Student: The target is a CENP-V/GFA domain-containing protein from Botryosphaeriales.

Target sequence: MSSDNLITYRGNCHCGQVKFTAALRDIRTYPIIRCNCSICTKNGYLLVYPKRENVKFISGEDSLSDYLFATKTKPHRFCRNCGTSILIDFEKADVEALRSIFAVNLRTFVDIEDVMNELQFRDVDGKSKCNPPYQVPF

Starting nanobody, numbered sequentially along the chain: QVQLVESGGGLVRTGGSLRLSCAASGSSSHLRLVKWYRQAPGLQREWIATIWFDDDIDYASSVEGRFTGSRENEETVYLYLNNLEPEDTAVYYCEVFNLSSEKNYWGQGTQVTVSS

The two are predicted to dock like this:
């Protein structure tokens, strides 16, 4: 991977308390991950995976809250004021290679709605990979 | 469980080419982060390439320009070995990282032998 090809994308939660940048290859040049697992479906995630050092909070990191479930090793971080889902933090993963990345919600990028139709998506079947399966809590 | 099978190894003359495959099967078989390694007799396992979530690929300096990785689909990646030299003789392994289980998995390896 070459850092020479990175574009800096700005992202924010809806209320603006959380602001960040993510440096990534041009998001139009590779497929964006669209997972069908329960949490990705409920949060509407469209995921990109920048290296940790390429994500910088401009402001409001302390406005994030964590949602933990299952193994409780992958905080899903969201704005505590407006509820916008920002990213999944792998810092506590058991495997070192996974600790070096975030999974960032592309939907939080500034003006992303203007280019959504230019993006390619890779559908992944996360639902079949859950063990134990998600049990609907009715 | 993920089951990984490397294939495509064999005996080839110096200057030759091979295509290695890493194929995943089972209920959690999506290949999103994949690393290639090789291990020559008597040496430690050497990292040679990483295929990232965005299909970008990092190479070890020892193979850059000669080896090319690619993703065929969510279950199969390739490593193209070009301009092979006797020092490329090794067992080649893929390692796959599963985000859901947070575990890594290894294949059994495929032997590459480069004759002079």
């Amino acid at each position: 991977m070459s850092s020479d090809n990175l574009i800096t994308y700005r992202g924010n939660c809806h209320c603006g308390q959380v602001k960040f940048t993510a440096a990534l290859r041009d998001i139009r040049t590779y497929p964006i991950i669209r997972c069908n697992c329960s949490i990705c479906t409920k949060n509407g995630y469209l995921l990109v995976y920048p290296k940790r050092e390429n994500v910088k909070f401009i402001s409001g990191e302390d406005s994030l809250s964590d949602y933990l479930f299952a193994t409780k090793t992958k905080p899903h971080r969201f704005c505590r004021n407006c509820g916008t889902s920002i990213l999944i933090d792998f810092e506590k993963a058991d495997v070192e290679a996974l600790r070096s990345i975030f999974a960032v919600n592309l939907r939080t990028f500034v003006d992303i709605e203007d280019v959504m139709n230019e993006l390619q998506f890779r559908d992944v079947d996360g639902k079949s990979k859950c063990n134990p399966p998600y049990q609907v809590p009715f | 469980q993920v089951q990984l099978v490397e294939s495509g190894g064999g005996l080839v003359r110096t200057g030759g080419s091979l295509r290695l495959s890493c194929a995943a099967s089972g209920s959690s078989s999506h290949l999103r982060l994949v690393k290639w390694y090789r291990q020559a007799p008597g040496l430690q396992r050497e990292w040679i390439a990483t295929i990232w979530f965005d299909d970008d690929i990092d190479y070890a300096s020892s193979v850059e320009g000669r080896f090319t990785g690619s993703r065929e689909n969510e279950e199969t990646v390739y490593l193209y070995l070009n301009n092979l030299e006797p020092e490329d003789t090794a067992v080649y392994y893929c390692e796959v990282f599963n985000l859901s289980s947070e575990k890594n998995y290894w294949g059994q390896g495929t032997q590459v032998t480069v004759s002079s």

Tutor: Every structure and change in binding we discuss is a prediction, not a measurement.

Student: Could S28W/D55G weaken the interaction with the target?

Tutor: Unlikely; it is predicted to strengthen it. Binder position 28, in CDR1, loses a faint contact with target K129, and position 55, in CDR2, gives up a salt bridge to target R122. The pose shifts: binder D54 gains packing against target L24 and a hydrogen bond to target R25's backbone. Glycine's flexibility may help CDR2 settle, but neither mutation is isolated. Both carry forward.

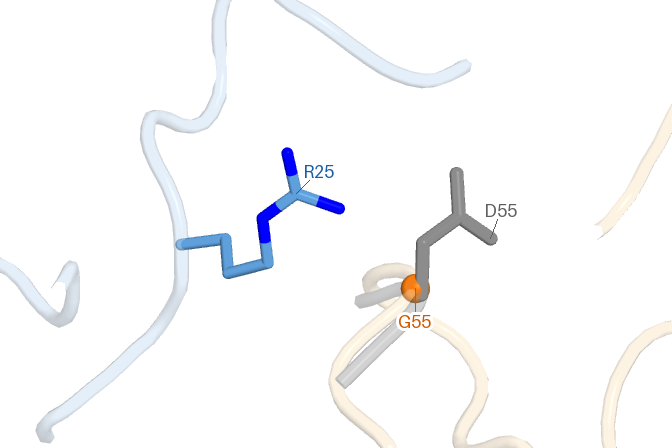
D55G near target R25, with the old side chain gray, the new orange and target residues blue. Only one of the repeated predictions is pictured each time, with dashes for its possible hydrogen bonds; the text goes by what most predictions agree on, which may be fewer bonds.

Student: Would ordering W52T/K103I give me a better binder than I have now?

Tutor: No, a far worse one is predicted, with no reliable pose. Binder W52 lies against target K51, S100 and I101, whereas binder K103 only grazes target V95. Losing the broad indole ring is the likelier cause, though the pair cannot prove it.

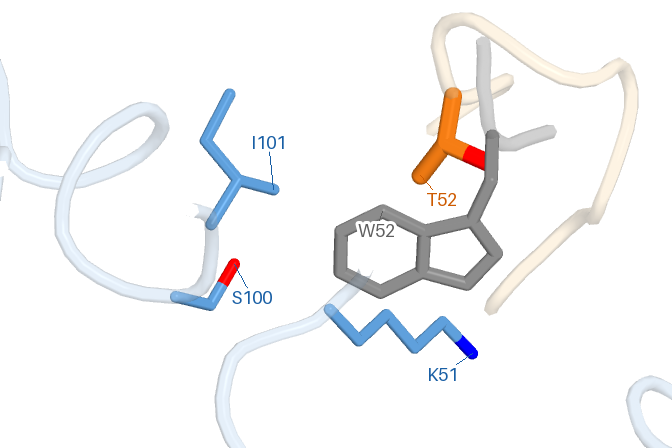
W52T with target K51, S100 and I101.

Student: Does the I57K variant weaken or strengthen the association?

Tutor: Neither, in the prediction. Isoleucine and lysine both merely brush the target's N-terminus, so the new charge seems to find little to do.

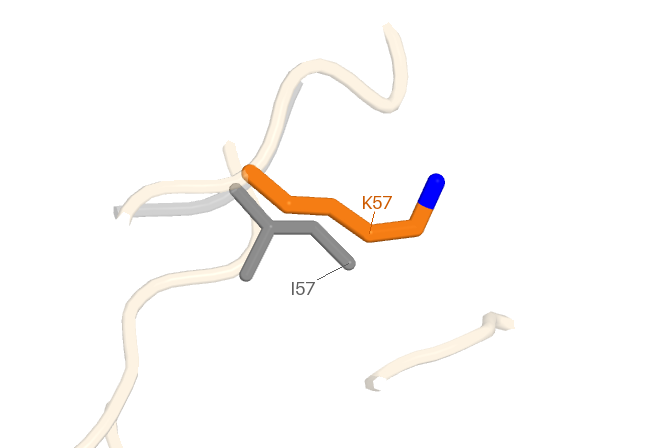
I57K, with no target residue close enough to draw.

Student: Does I57V render the binder less effective?

Tutor: No, it is predicted to be more effective. Valine makes no lasting target contact, so its own contacts don't explain the gain. Elsewhere, binder R32 now hydrogen-bonds to target Y49 and binder L33 meets target A97, suggesting an indirect effect. V57 joins the best design so far.

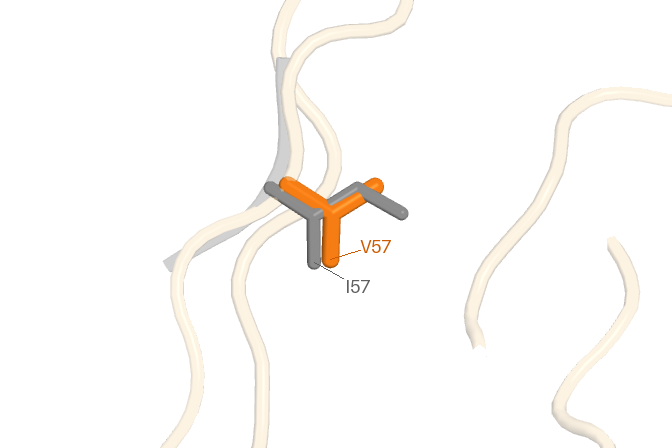
I57V, with no target residue close enough to draw.

Student: What does W52Q/S100Q do to the strength of the complex?

Tutor: It greatly weakens the modelled complex. Binder Q52 keeps target K51 but loses target S100 and I101. In CDR3, binder Q100 trades a backbone hydrogen bond to target K74 for contacts with target D125 and K129. The missing tryptophan is again suspect, but either mutation could contribute.

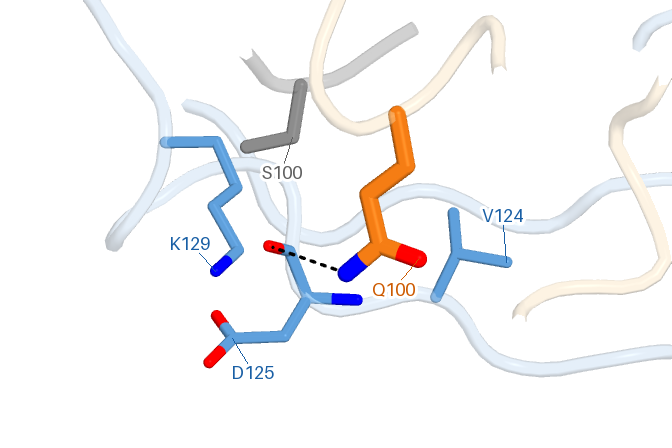
S100Q with target V124, D125 and K129.

Student: Could S29D/H30F weaken the interaction?

Tutor: Unlikely; it is expected to stay similar. Binder position 29 has no stable partner before or after, and F30 loses the histidine's packing against target R122 and V124. Those CDR1 contacts appear dispensable.

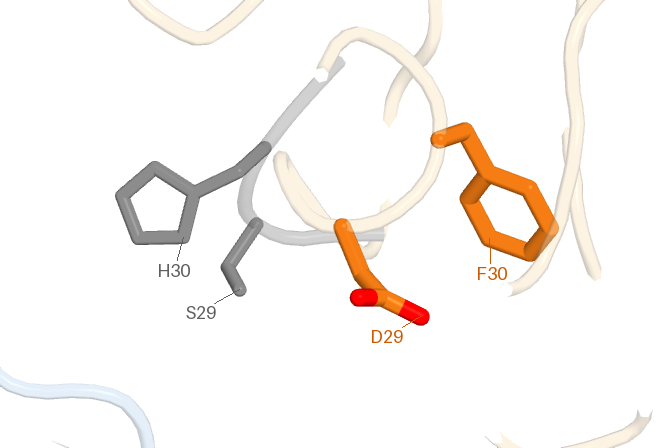
S29D and H30F, with no target residue close enough to draw.

Student: Would ordering D54N give me a better binder?

Tutor: No, the prediction is a much worse one. Binder D54 nestles against target L24, R25 and Y30, hydrogen-bonding with R25. Asparagine retains only Y30, and the pose shifts. The side chains are similar in size, so the carboxylate's charge and hydrogen-bond acceptors probably matter beside that arginine.

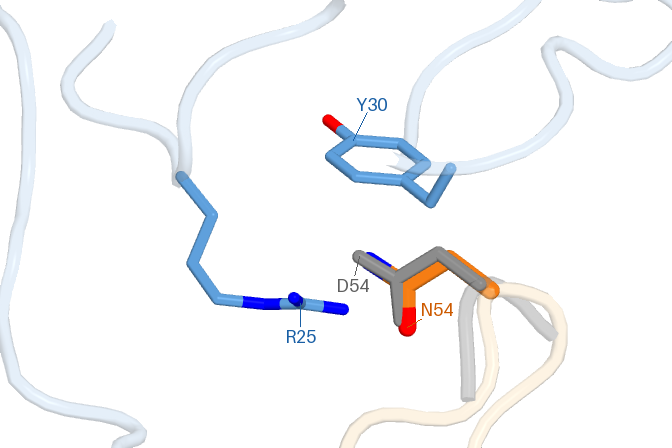
D54N with target R25 and Y30.

Student: Does S100A weaken or strengthen the association?

Tutor: It is predicted to do neither. This binder residue bonds to target K74 through its backbone, which alanine also does, so the serine hydroxyl seems unnecessary.

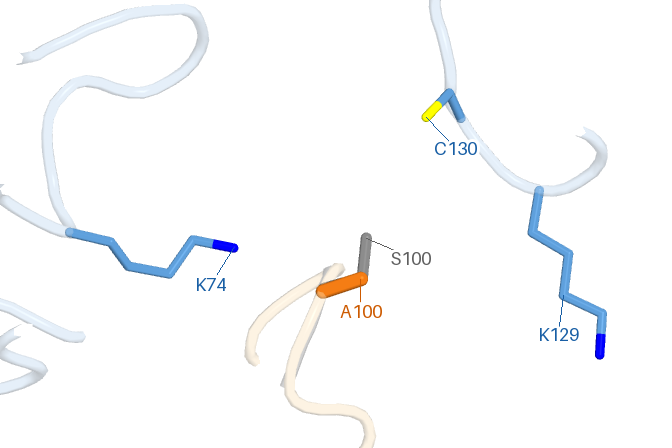
S100A with target K74, K129 and C130.

Student: Does H30F/N98E make the binder less effective?

Tutor: No, about equally effective, as modelled. Binder F30 keeps target R122 but not V124, and binder E98 loses a glancing contact with target L98. Binder K35 swaps target A97 for a salt bridge with target E96, while binder R32 leaves target Y49. Gains and losses may offset each other.

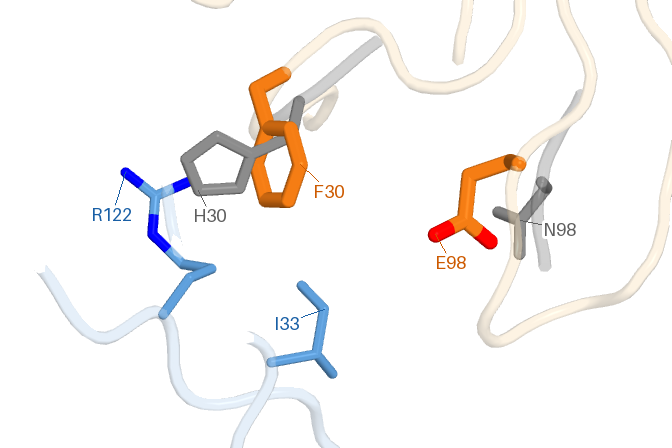
H30F and N98E with target I33 and R122.

Student: What does D56N do to the strength of the complex?

Tutor: Nothing notable is predicted. Asparagine loses the salt bridge to target K51, stays against target R25 and adds target S2. Unlike binder D54, this aspartate's charge looks expendable, perhaps because binder D58 also pairs with K51.

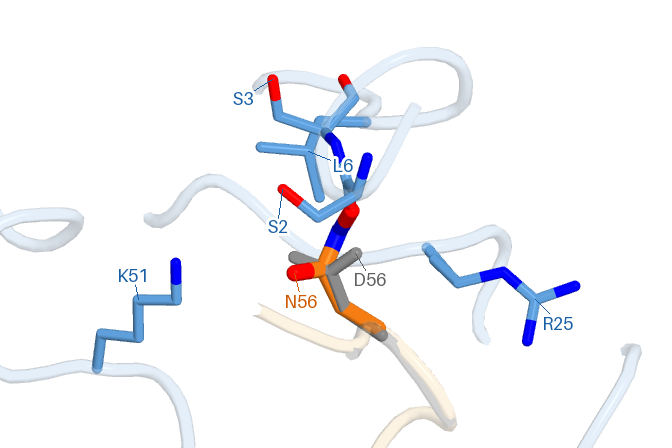
D56N with target S2, S3, L6, R25 and K51.

Student: Could F53Y/G55D weaken the interaction?

Tutor: Yes, it is predicted to weaken it sharply. Binder F53 rests on target Y30, I33, V48 and Y49; tyrosine keeps only Y49 and adds target I101. Its hydroxyl may suit that hydrophobic patch poorly. Binder D55 regains its salt bridge to target R122, but binder R71 now sits near that same positive charge. Either mutation could be responsible.

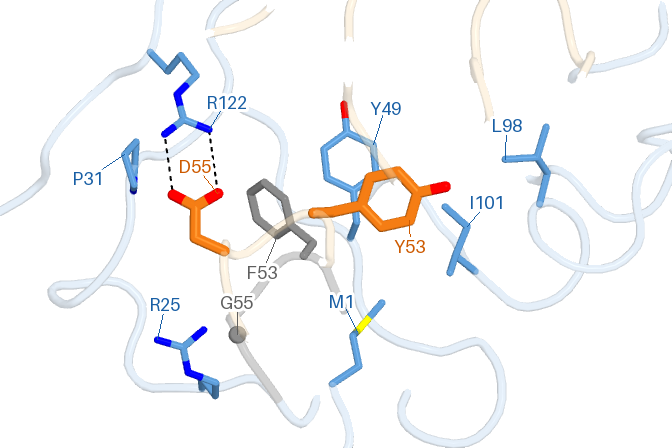
F53Y and G55D with target residues including R25, Y49, I101 and R122.

Student: Would D54S give me a better binder than the best design so far?

Tutor: No, a far worse one is expected. Serine still touches target R25 and Y30 and bonds through its own backbone, but loses target L24 and the hydrogen bond to R25's backbone. Asparagine loses these too, suggesting that a neutral polar group cannot replace the aspartate.

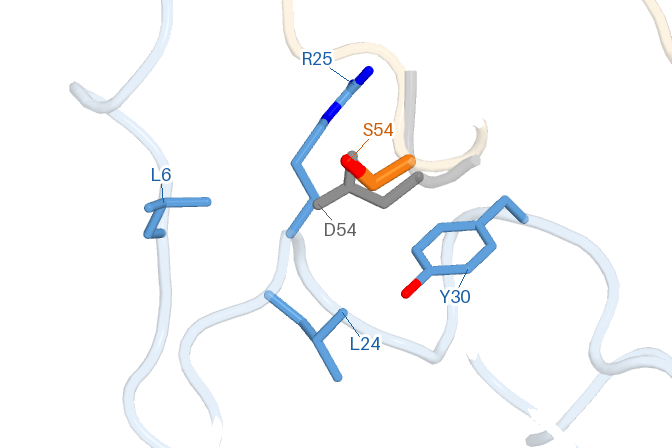
D54S with target L6, L24, R25 and Y30.

Student: Does H30W weaken or strengthen the association?

Tutor: Neither, by the prediction. The larger ring keeps target R122 and exchanges target V124 for P31 and I33. Binder R32 again leaves target Y49 at no net cost, so that contact seems inessential.

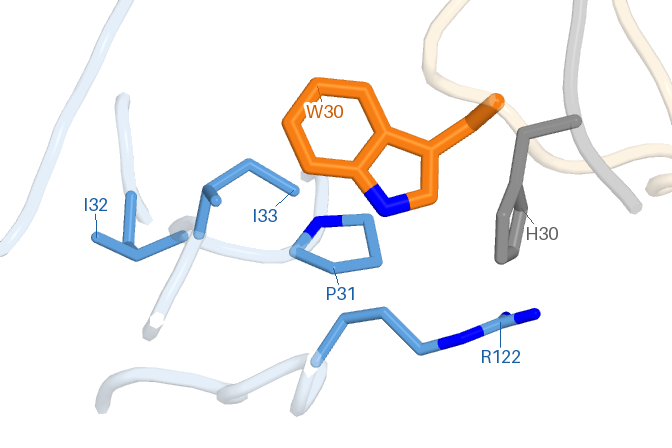
H30W with target P31, I32, I33 and R122.

Student: Does G55Y render the binder less effective?

Tutor: Yes, it is predicted to bind less well. Glycine only skims target R25, while tyrosine leans on target Y30, and binder R32 and K35 lose target Y49 and A97. Those losses also occur in neutral variants, so the cost may instead come from bulk or reduced backbone freedom in CDR2.

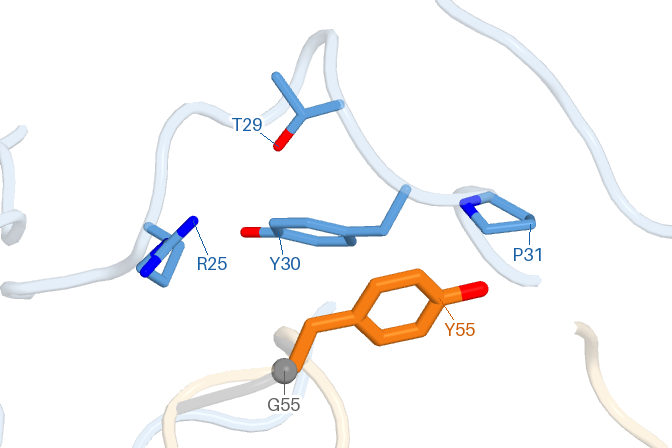
G55Y with target R25, T29, Y30 and P31.

Student: What does F53M do to the strength of the complex?

Tutor: It weakens the predicted complex. Methionine touches target Y49 and I101 but gives up target Y30, I33 and V48. Hydrophobicity alone seems insufficient; a flat, rigid ring probably fills this patch better than a flexible chain.

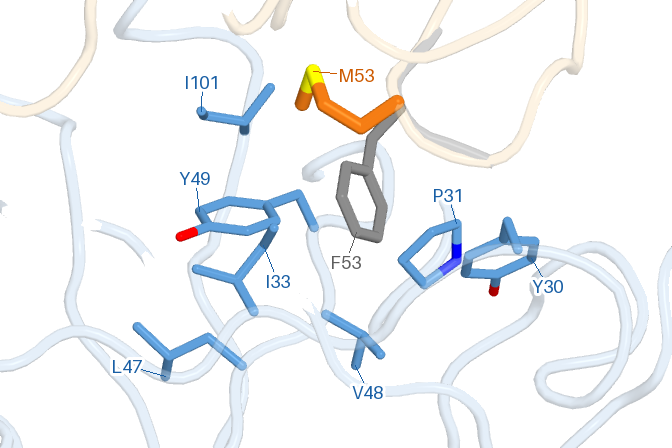
F53M with target residues including Y30, I33, V48, Y49 and I101.

Student: Could S29N/S100G weaken the interaction?

Tutor: Unlikely; computed binding stays similar. Binder N29 just grazes target V124, and binder G100 preserves the backbone hydrogen bond to target K74, which needs no side chain.

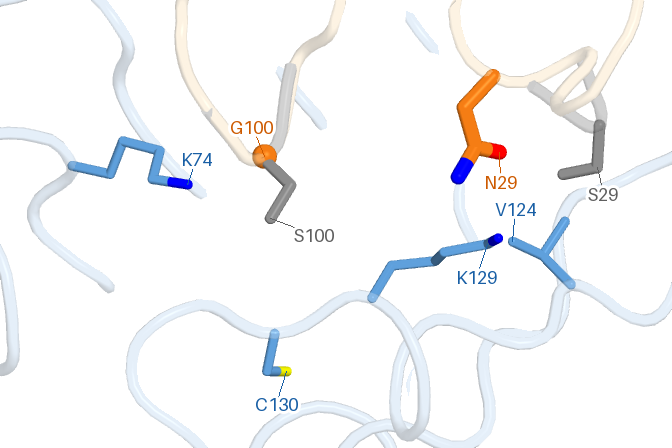
S29N and S100G with target K74, V124, K129 and C130.

Student: Would ordering D54G/L99S give me a better binder?

Tutor: No, it is predicted to be far worse, and no dependable pose emerges. Glycine removes the carboxylate beside target R25, while serine replaces a leucine that sits among target Y49, F90, L98 and I101. A small polar residue plausibly suits that hydrophobic surface badly, but replacing binder D54 alone is already very costly, so the leucine's share is unknown.

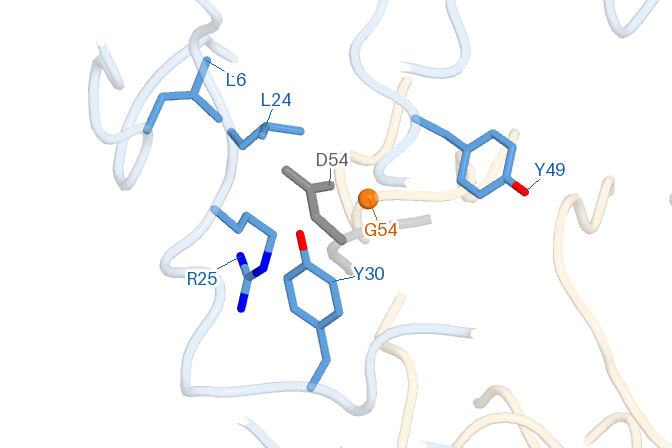
D54G with target L6, L24, R25, Y30 and Y49.

Student: Which design comes out best overall?

Tutor: S28W/D55G/I57V, which is predicted to bind better than the starting nanobody and has a confidently modelled interface.

Its sequence: QVQLVESGGGLVRTGGSLRLSCAASGSWSHLRLVKWYRQAPGLQREWIATIWFDGDVDYASSVEGRFTGSRENEETVYLYLNNLEPEDTAVYYCEVFNLSSEKNYWGQGTQVTVSS

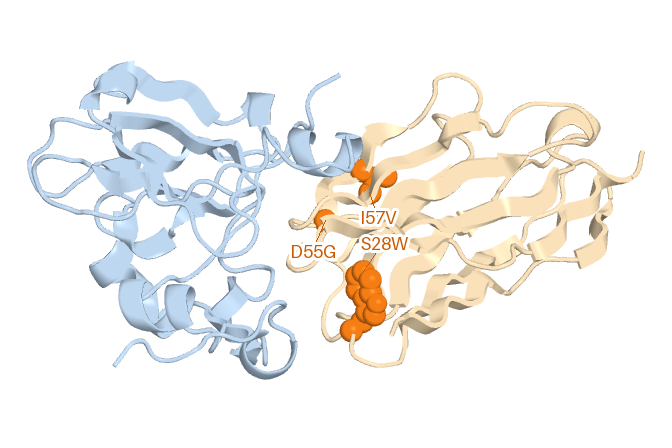
The final complex, with the target pale blue, the binder pale orange and the side chains changed by S28W/D55G/I57V as orange spheres.

Student: What does this target want from a binder?

Tutor: The predictions most clearly favor two features of CDR2: aspartate at 54, bonding to the backbone of target R25, and phenylalanine at 53, covering target Y30, I33, V48 and Y49. They also prefer glycine to tyrosine at binder position 55, and valine to isoleucine at 57, the latter apparently indirectly. Binder W52, against target K51, S100 and I101, and binder L99, on the hydrophobic surface around target F90 and L98, look worth keeping, though that evidence comes only from paired mutations. Binder F97 and E102 add CDR3 contacts but are untested.

Binder positions 29, 30, 56 and 100 tolerate the substitutions tried, without predicted gain. The predictions argue against neutralizing binder D54, replacing the aromatic rings at 52 and 53, or adding bulk at 55, even when the new side chain makes a fresh contact.